How do you grip a fairly open stretch of β-sheet whose few hydrophobic side chains are surrounded by charges of both signs? That is the problem posed by this site on a DUF5680 domain-containing protein. All structures and binding outcomes here are computed predictions, and none has been measured.

Target sequence: MGRRNQIMDLKNFLVKAKINTYASAGEGGEKVLEDGGREFVYKESKWVYRDKYFGFSPFVGQEVVWENNVITWGMNYYGCIISSNVDSKQLYHFLMQSLRLVSSERPFRGPDKFQKEEWVYVNESQGNTDNFDGIETIFLKNKKVYGLRYHGGVVGK

Starting minibinder, 94 residues: METFEELLGKFELTPEEEAQLDAKRERTEREFEEARARGASPDEIALVGLFGAIRLESFFRQNGYPELADAASQMAEAYYRAFAFLRRRRKRRQ

In silico complex, binder last:
């Protein structure tokens, strides 16, 4: 069977890019920039995705998308490990597991919720891909241990 | 000892904000009803409360009510503690 050529829209591209980024994190997929930032880049057809962030905790970052070399979408984020009682390697591992469950309906961060044993991930947003904001939270050991705020949307013409 | 409703009463939300708040509460009530209807365990019910509390936190932070958002965040932690306790109890009975 031959494959059909299929035009990929922004939402589906975002999901692919984010999964690829999360899968390559910590395995040499990131590039350390001269300004101290770290970046991931994913390219497919007319689409380019770049995630760039600074810091470990707190951290700040930005995702952007170009379509045919014209910027069209972006998202800013700021996150922090809130509790010193949690192992950060385990927390970020659980975060990556959660983020890999992102869907095209809301392609910002992870799914609405994900639970593994006592780890609980929650992602609450308002709006849509064109204009959105939200919070992402992780709970363990009787309290909130991580939080992140984000917002973004289409970049104007 | 101040309840969330008492704290909420100290703020004057706009009519649009009141309508949005009501919609978010109705969503959480519907989620509780659905969970109970499918026979969800007590720890699963606590998770519904957690999700509802985070929904309120997000709403209040985005609309410029940090005190209400912080209170909703504390409610979320209380629901999480209930979830963790009830889950451990259920797992001991397996």
């Amino acid at each position: 069977m031959g494959r059909r050529n299929q035009i990929m829209d922004l939402k589906n591209f975002l999901v692919k890019a984010k999964i690829n980024t999360y899968a390559s994190a910590g395995e040499g997929g990131e590039k350390v920039l001269e300004d101290g930032g770290r970046e991931f880049v994913y390219k497919e057809s007319k689409w380019v995705y770049r995630d760039k962030y600074f810091g470990f905790s707190p951290f700040v970052g930005q995702e952007v998308v170009w379509e045919n070399n014209v910027i069209t979408w972006g998202m800013n984020y700021y996150g922090c490990i809130i509790s010193s009682n949690v192992d950060s390697k385990q927390l970020y591992h659980f975060l990556m597991q959660s983020l890999r469950l992102v869907s095209s309906e809301r392609p910002f961060r992870g799914p609405d919720k994900f639970q593994k044993e006592e780890w609980v991930y929650v992602n609450e947003s308002q709006g849509n891909t064109d204009n959105f904001d939200g919070i992402e939270t992780i709970f363990l050991k009787n309290k909130k241990v991580y939080g992140l705020r984000y917002h973004g949307g289409v970049v104007g013409k | 000892m101040e309840t969330f409703e008492e704290l909420l009463g100290k703020f004057e939300l706009t009519p649009e904000e009141e309508a949005q708040l009501d919609a978010k509460r109705e969503r959480t009530e519907r989620e509780f009803e659905e969970a109970r209807a499918r026979g969800a365990s007590p720890d699963e019910i606590a998770l519904v409360g957690l999700f509802g509390a985070i929904r309120l936190e997000s709403f209040f932070r985005q609309n410029g009510y940090p005190e209400l958002a912080d209170a909703a965040s504390q409610m979320a932690e209380a629901y999480y503690r209930a979830f963790a306790f009830l889950r451990r109890r259920r797992k001991r009975r397996q």

The target's Val120, Val122, Ile135 and Phe139 form the hydrophobic patch, bordered by Lys113, Glu124, Asp133, Lys144 and a loop carrying Glu117 and Glu118. The binder lays helices 3 and 4 across it. Each step mutates the incumbent, meaning the best design so far, and is compared with it. Mutations are always in the binder, and residues numbered above 94 always belong to the target.

## Step 1: E77W

E77W: a far worse binder, by prediction. Binder Glu77, on helix 4, lies against target Lys143 and Lys144 and hydrogen bonds to the Lys144 backbone. The variant cannot be placed reliably, suggesting that a bulky indole is a poor substitute for a carboxylate on this basic edge.

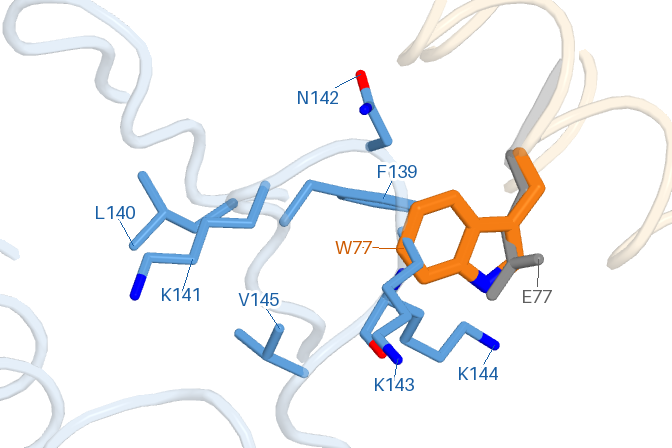
E77W overlaid on the earlier pose near Lys143 and Lys144, with the old side chain gray, the new one orange and target residues blue. These views use one predicted model apiece and draw its polar contacts as dashes; only those that persist from model to model count as bonds in the text.

## Step 2: E77W and R87Q

Relative to the incumbent, E77W with R87Q makes a much poorer predicted binder. Binder Arg87, on helix 4, normally hydrogen bonds to the backbone of target Glu117. Again no dependable pose emerges, and since E77W does that alone, we learn little about the glutamine.

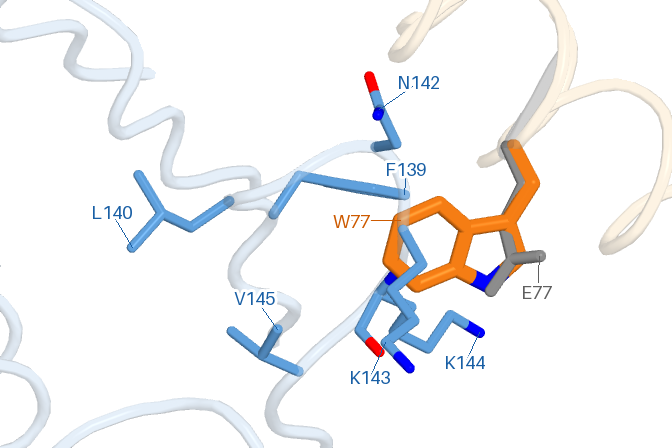
E77W overlaid on the earlier pose, beside target Asn142, Lys143 and Lys144.

## Step 3: I54V

I54V is likely beneficial for binding, and it is carried forward. On helix 3, valine keeps isoleucine's contacts with target Val122, Ile135 and Phe139 and adds Glu124. Hydrogen bonds also appear between the binder's Phe59 backbone and Gln126, and between its Arg81 and the Asn142 backbone. Trimming one carbon may let the helix settle closer.

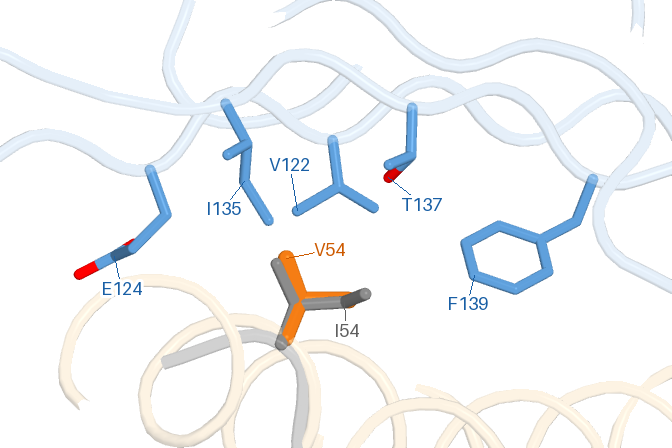
I54V among target Val122, Glu124, Ile135 and Phe139.

## Step 4: R55L and E57L

The R55L/E57L variant's affinity is estimated to be far below the incumbent's. These helix 3 residues form salt bridges, Arg55 with target Glu124 and Glu57 with target Lys144. With leucines, the binder's placement becomes uncertain. Lost charge pairing is a plausible cause, though the mutations cannot be separated.

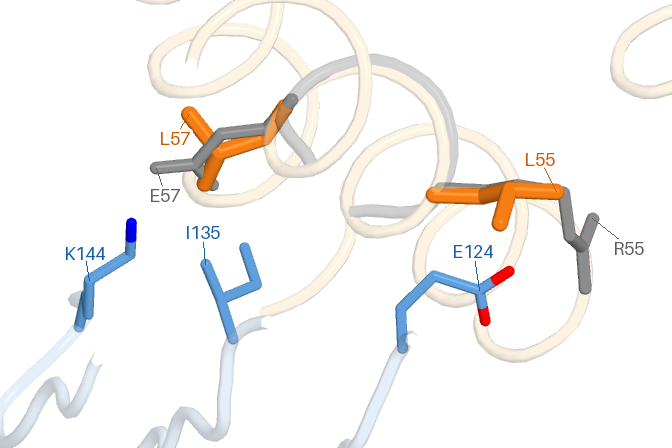
R55L and E57L overlaid on the earlier pose, with target Glu124, Ile135 and Lys144.

## Step 5: F51V and Q62T

Set against the incumbent, F51V with Q62T is predicted to bind better, and both helix 3 mutations stay. Val51 touches target Lys113 and Val122, as phenylalanine does. Thr62 retains the hydrogen bond to Asp133 and adds one to Gln126. Elsewhere, binder Arg27 pairs with Asp112 and binder Arg61 reaches Arg149. Smaller side chains may fit better here, but the credit belongs to the pair.

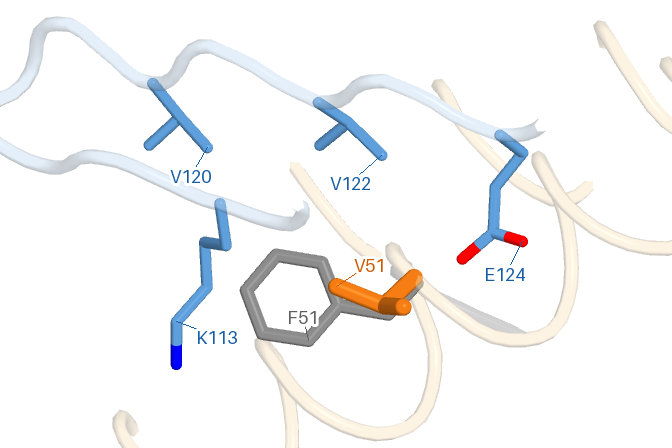
F51V beside target Lys113 and Val122.

## Step 6: Y80F

Probably, Y80F leaves the binder holding on far less tightly. Binder Tyr80, on helix 4, hydrogen bonds to the backbones of target Glu118 and Lys141. Phenylalanine still rests on Val120 and Phe139 but cannot make those bonds, and binder Leu47 and Leu50 lose Val120. The hydroxyl seems to help position the wider interface.

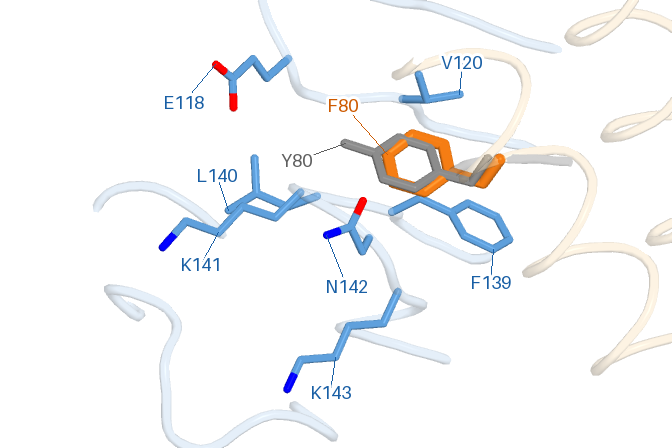
Y80F with target Glu118, Val120, Phe139 and Lys141.

## Step 7: R61E

R61E: a much worse binder in the calculation. Binder Arg61, on helix 3, leans on target Arg149 and sits near Lys144, so reversing its charge looks attractive. Yet the glutamate variant has no trustworthy pose, and the contacts do not explain why.

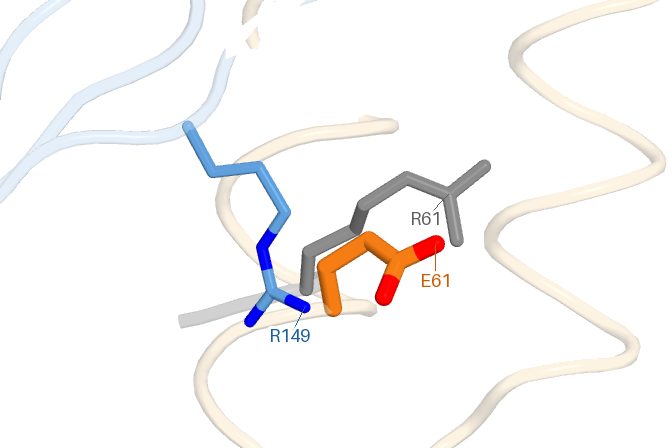
R61E beside target Arg149.

## Step 8: R55H and R61Q

Together, R55H and R61Q are expected to make a far poorer binder than the incumbent. His55 still touches target Glu124 but loses the salt bridge, while Gln61 hydrogen bonds to Arg149. Binder Lys24 picks up Glu124 and Gln126, but binder Val54 leaves Glu124 and Thr62 loses its Gln126 hydrogen bond. Apparently the gains do not cover the losses.

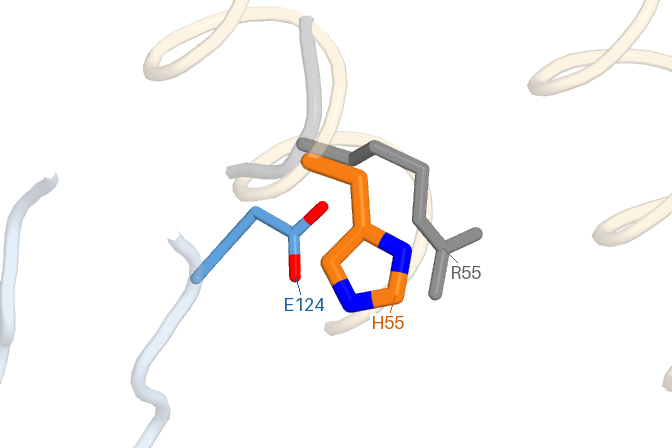
R55H beside target Glu124.

## Step 9: V54M and R55H

V54M with R55H is likely very detrimental to binding. The binder adopts a different pose: Met54 meets target Val15 instead of the hydrophobic patch, and His55 meets target Asn12 and Ser104 instead of Glu124. Extra length at 54, the missing arginine, or both may disfavor the original site.

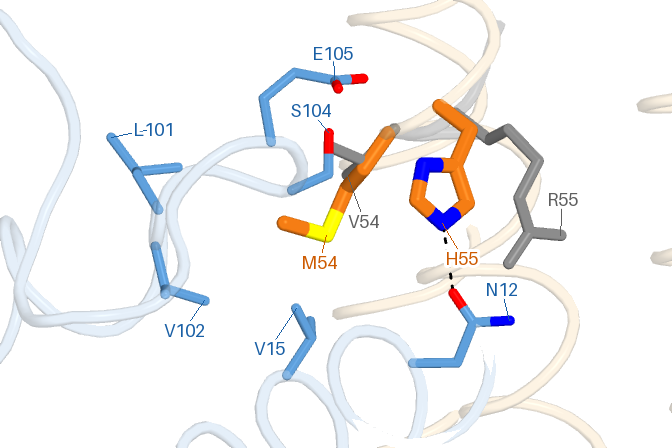
V54M and R55H near target Asn12, Val15 and Ser104, with the old binder overlaid on the new pose.

## Step 10: R27L and L50S

Estimated affinity for the R27L/L50S variant is far lower than the incumbent's. Binder Arg27, on helix 2, pairs with target Asp112, while Leu50, on helix 3, covers Val120, Val122 and Phe139. No convincing complex is obtained without them. Serine would cover that greasy surface poorly, although the lost salt bridge may contribute.

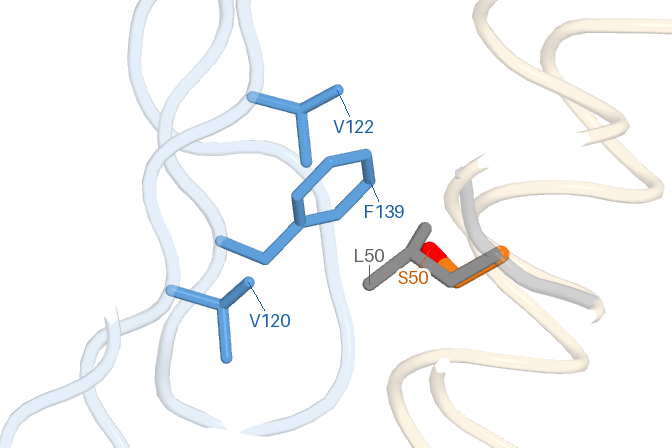
L50S overlaid on the earlier pose, facing target Val120, Val122 and Phe139.

## Step 11: R87T

Compared with the incumbent, R87T is judged worse in modelled binding. Binder Arg87 now lies along target Glu117 and forms a salt bridge with it, whereas threonine makes no persistent contact. It is presumably too short to reach the loop, and a new bridge from binder Arg27 to Glu124 does not appear to compensate.

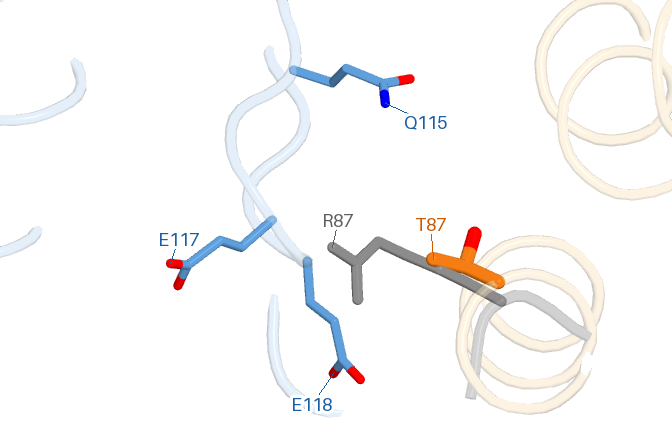
R87T near target Gln115, Glu117 and Glu118.

## Step 12: Y80N and R81H

Y80N with R81H probably leaves binding far weaker. Tyr80's ring packing and backbone hydrogen bonds disappear, as does Arg81's bond to target Asn142. In an altered pose, Asn80 touches target Ala23 and His81 has no stable partner. Helix 4 seems to lose its anchorage.

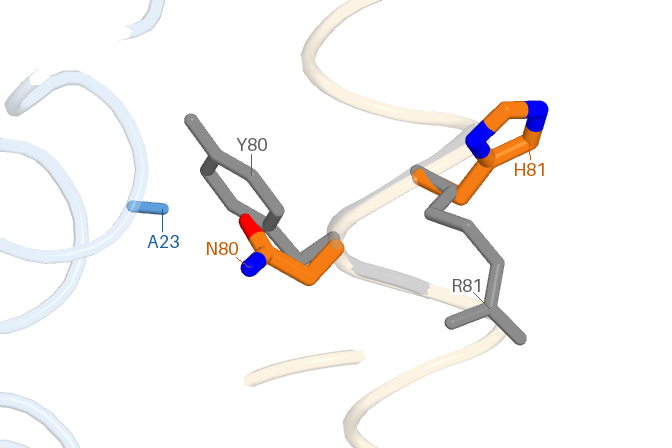
Y80N and R81H with target Ala23, the old binder overlaid on the new pose.

## Step 13: L50I and A84L

L50I with A84L: essentially no change in predicted binding, so the incumbent stays. Ile50 keeps target Phe139 but gives up Val120 and Val122, and binder Arg61 leaves Arg149. On helix 4, Ala84 only grazes Glu118, whereas leucine rests against it and Asn142. Gains and losses may cancel.

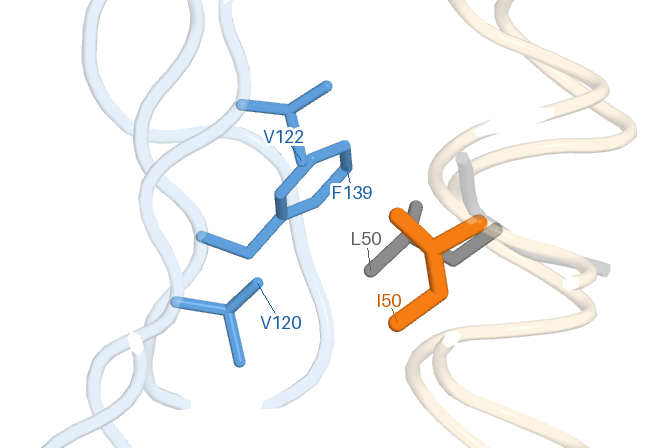
L50I facing target Val120, Val122 and Phe139.

## Step 14: L47W and V51L

Relative to the incumbent, L47W with V51L makes a much poorer binder, as modelled. On helix 3, Leu47 touches target Val120, and Val51 touches Lys113 and Val122. Enlarging both leaves no well-defined pose. Crowding is plausible, though position 51 accommodates phenylalanine in the starting design, so size there is hardly a full explanation.

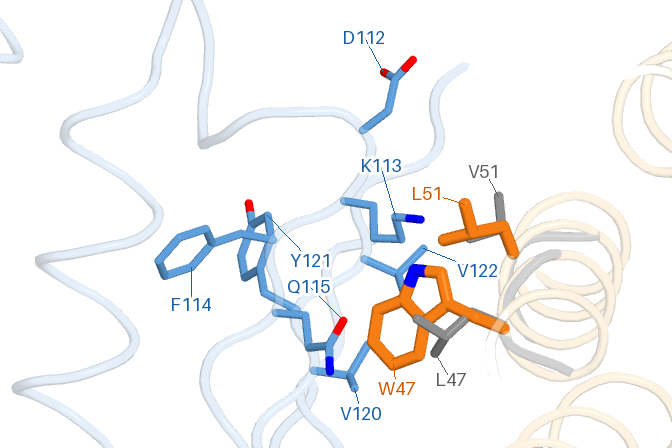
L47W and V51L overlaid on the earlier pose, near target Lys113, Val120 and Val122.

## Step 15: R61L and R87Y

R61L with R87Y is likely beneficial, and both join the incumbent. Leu61 removes a positive charge near target Lys144, keeps Arg149 and adds Ile135. Tyr87 trades the salt bridge for packing along Glu117 and Glu118. Binder Lys24 takes over from Thr62 in hydrogen bonding to Gln126, and binder Leu47 reaches Gln115. Less repulsion and broader packing could both help, but neither mutation is tested alone.

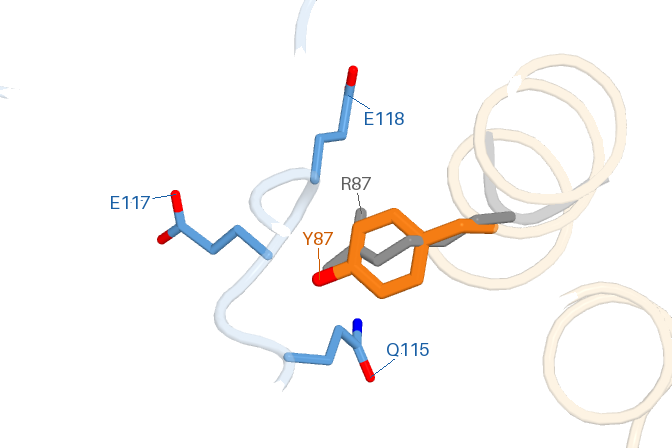
R87Y beside target Gln115, Glu117 and Glu118.

## Step 16: E57F and F83I

The E57F/F83I variant's affinity is estimated to be much lower than the incumbent's. Phe57 keeps target Ile135 but cannot form a salt bridge with Lys144. On helix 4, Phe83 sits against Gln115, Glu118 and Val120, while isoleucine merely brushes Gln115 and Val120, both of which binder Leu47 also loses. Either the missing charge or the thinner packing could be responsible.

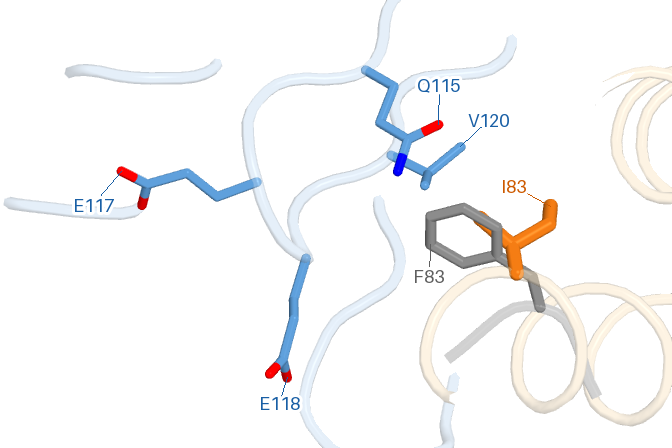
F83I near target Gln115, Glu118 and Val120.

## Step 17: Y80L

Weighed against the incumbent, Y80L is predicted to bind far worse. Leucine still touches target Phe139 but loses Val120 and the backbone hydrogen bonds. Binder Leu50 also comes off Val120 and Val122, and Leu61 off Ile135. As with Y80F, hydrophobicity alone seems insufficient.

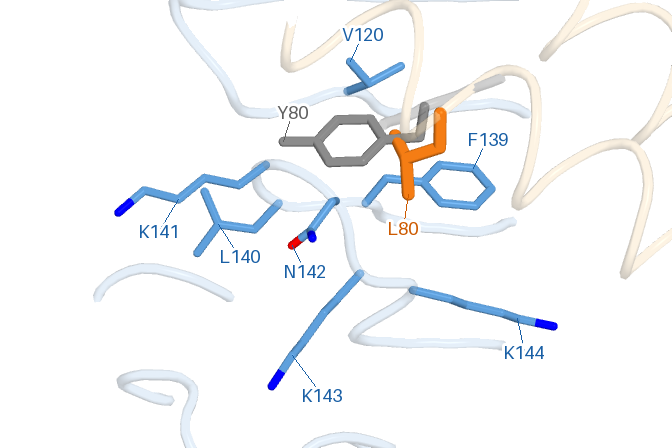
Y80L among target Val120, Phe139, Lys141 and Asn142.

## Step 18: E57W and Y87K

Probably, E57W with Y87K leaves the binder much more loosely bound. Trp57 contacts target Ile135, Thr137 and Lys144 but forfeits the salt bridge. Lys87 hydrogen bonds to Gln115 and keeps Glu117, yet loses Glu118 and forms no salt bridge. Binder Arg27 also approaches the like-charged Arg106, and binder Ser58 loses its bond to the Glu124 backbone. Added bulk apparently cannot offset these changes.

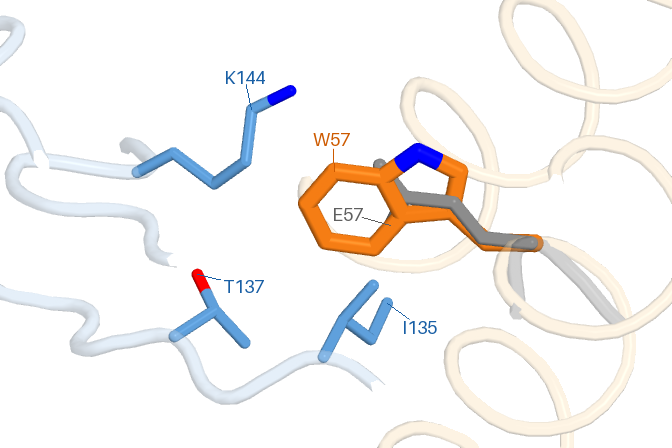
E57W beside target Ile135, Thr137 and Lys144.

## The final design

The best design is the step 15 variant, which carries F51V, I54V, R61L, Q62T and R87Y. It has a confidently modelled interface and is predicted to bind far better than the start.

Final sequence: METFEELLGKFELTPEEEAQLDAKRERTEREFEEARARGASPDEIALVGLVGAVRLESFFLTNGYPELADAASQMAEAYYRAFAFLYRRRKRRQ

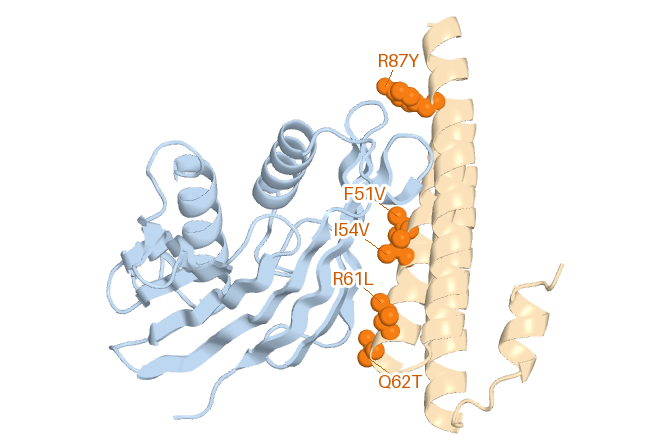
The final complex, with the target pale blue, the binder pale orange and side chains that differ from the start as orange spheres.

## What this target wants

The predictions favor modest aliphatic side chains on binder helix 3, with Leu47, Leu50, Val51, Val54 and Leu61 covering the hydrophobic patch and Thr62 hydrogen bonding at its edge. On helix 4 they favor aromatic residues: Phe83 and Tyr87 by the acidic loop, and above all Tyr80, whose ring packs while its hydroxyl ties into the target backbone.

Around that core, they favor keeping binder Arg55 opposite target Glu124, and binder Glu57 and Glu77 beside Lys144. Single mutations support the choices at 54, 77 and 80, whereas the other preferences rest mainly on pairs.

The predictions argue against removing the Tyr80 hydroxyl, trading those matched charges for hydrophobic bulk, putting glutamate at 61 or shortening 87 to threonine. More tentatively, they also disfavor making the center of helix 3's binding face bulkier or more polar.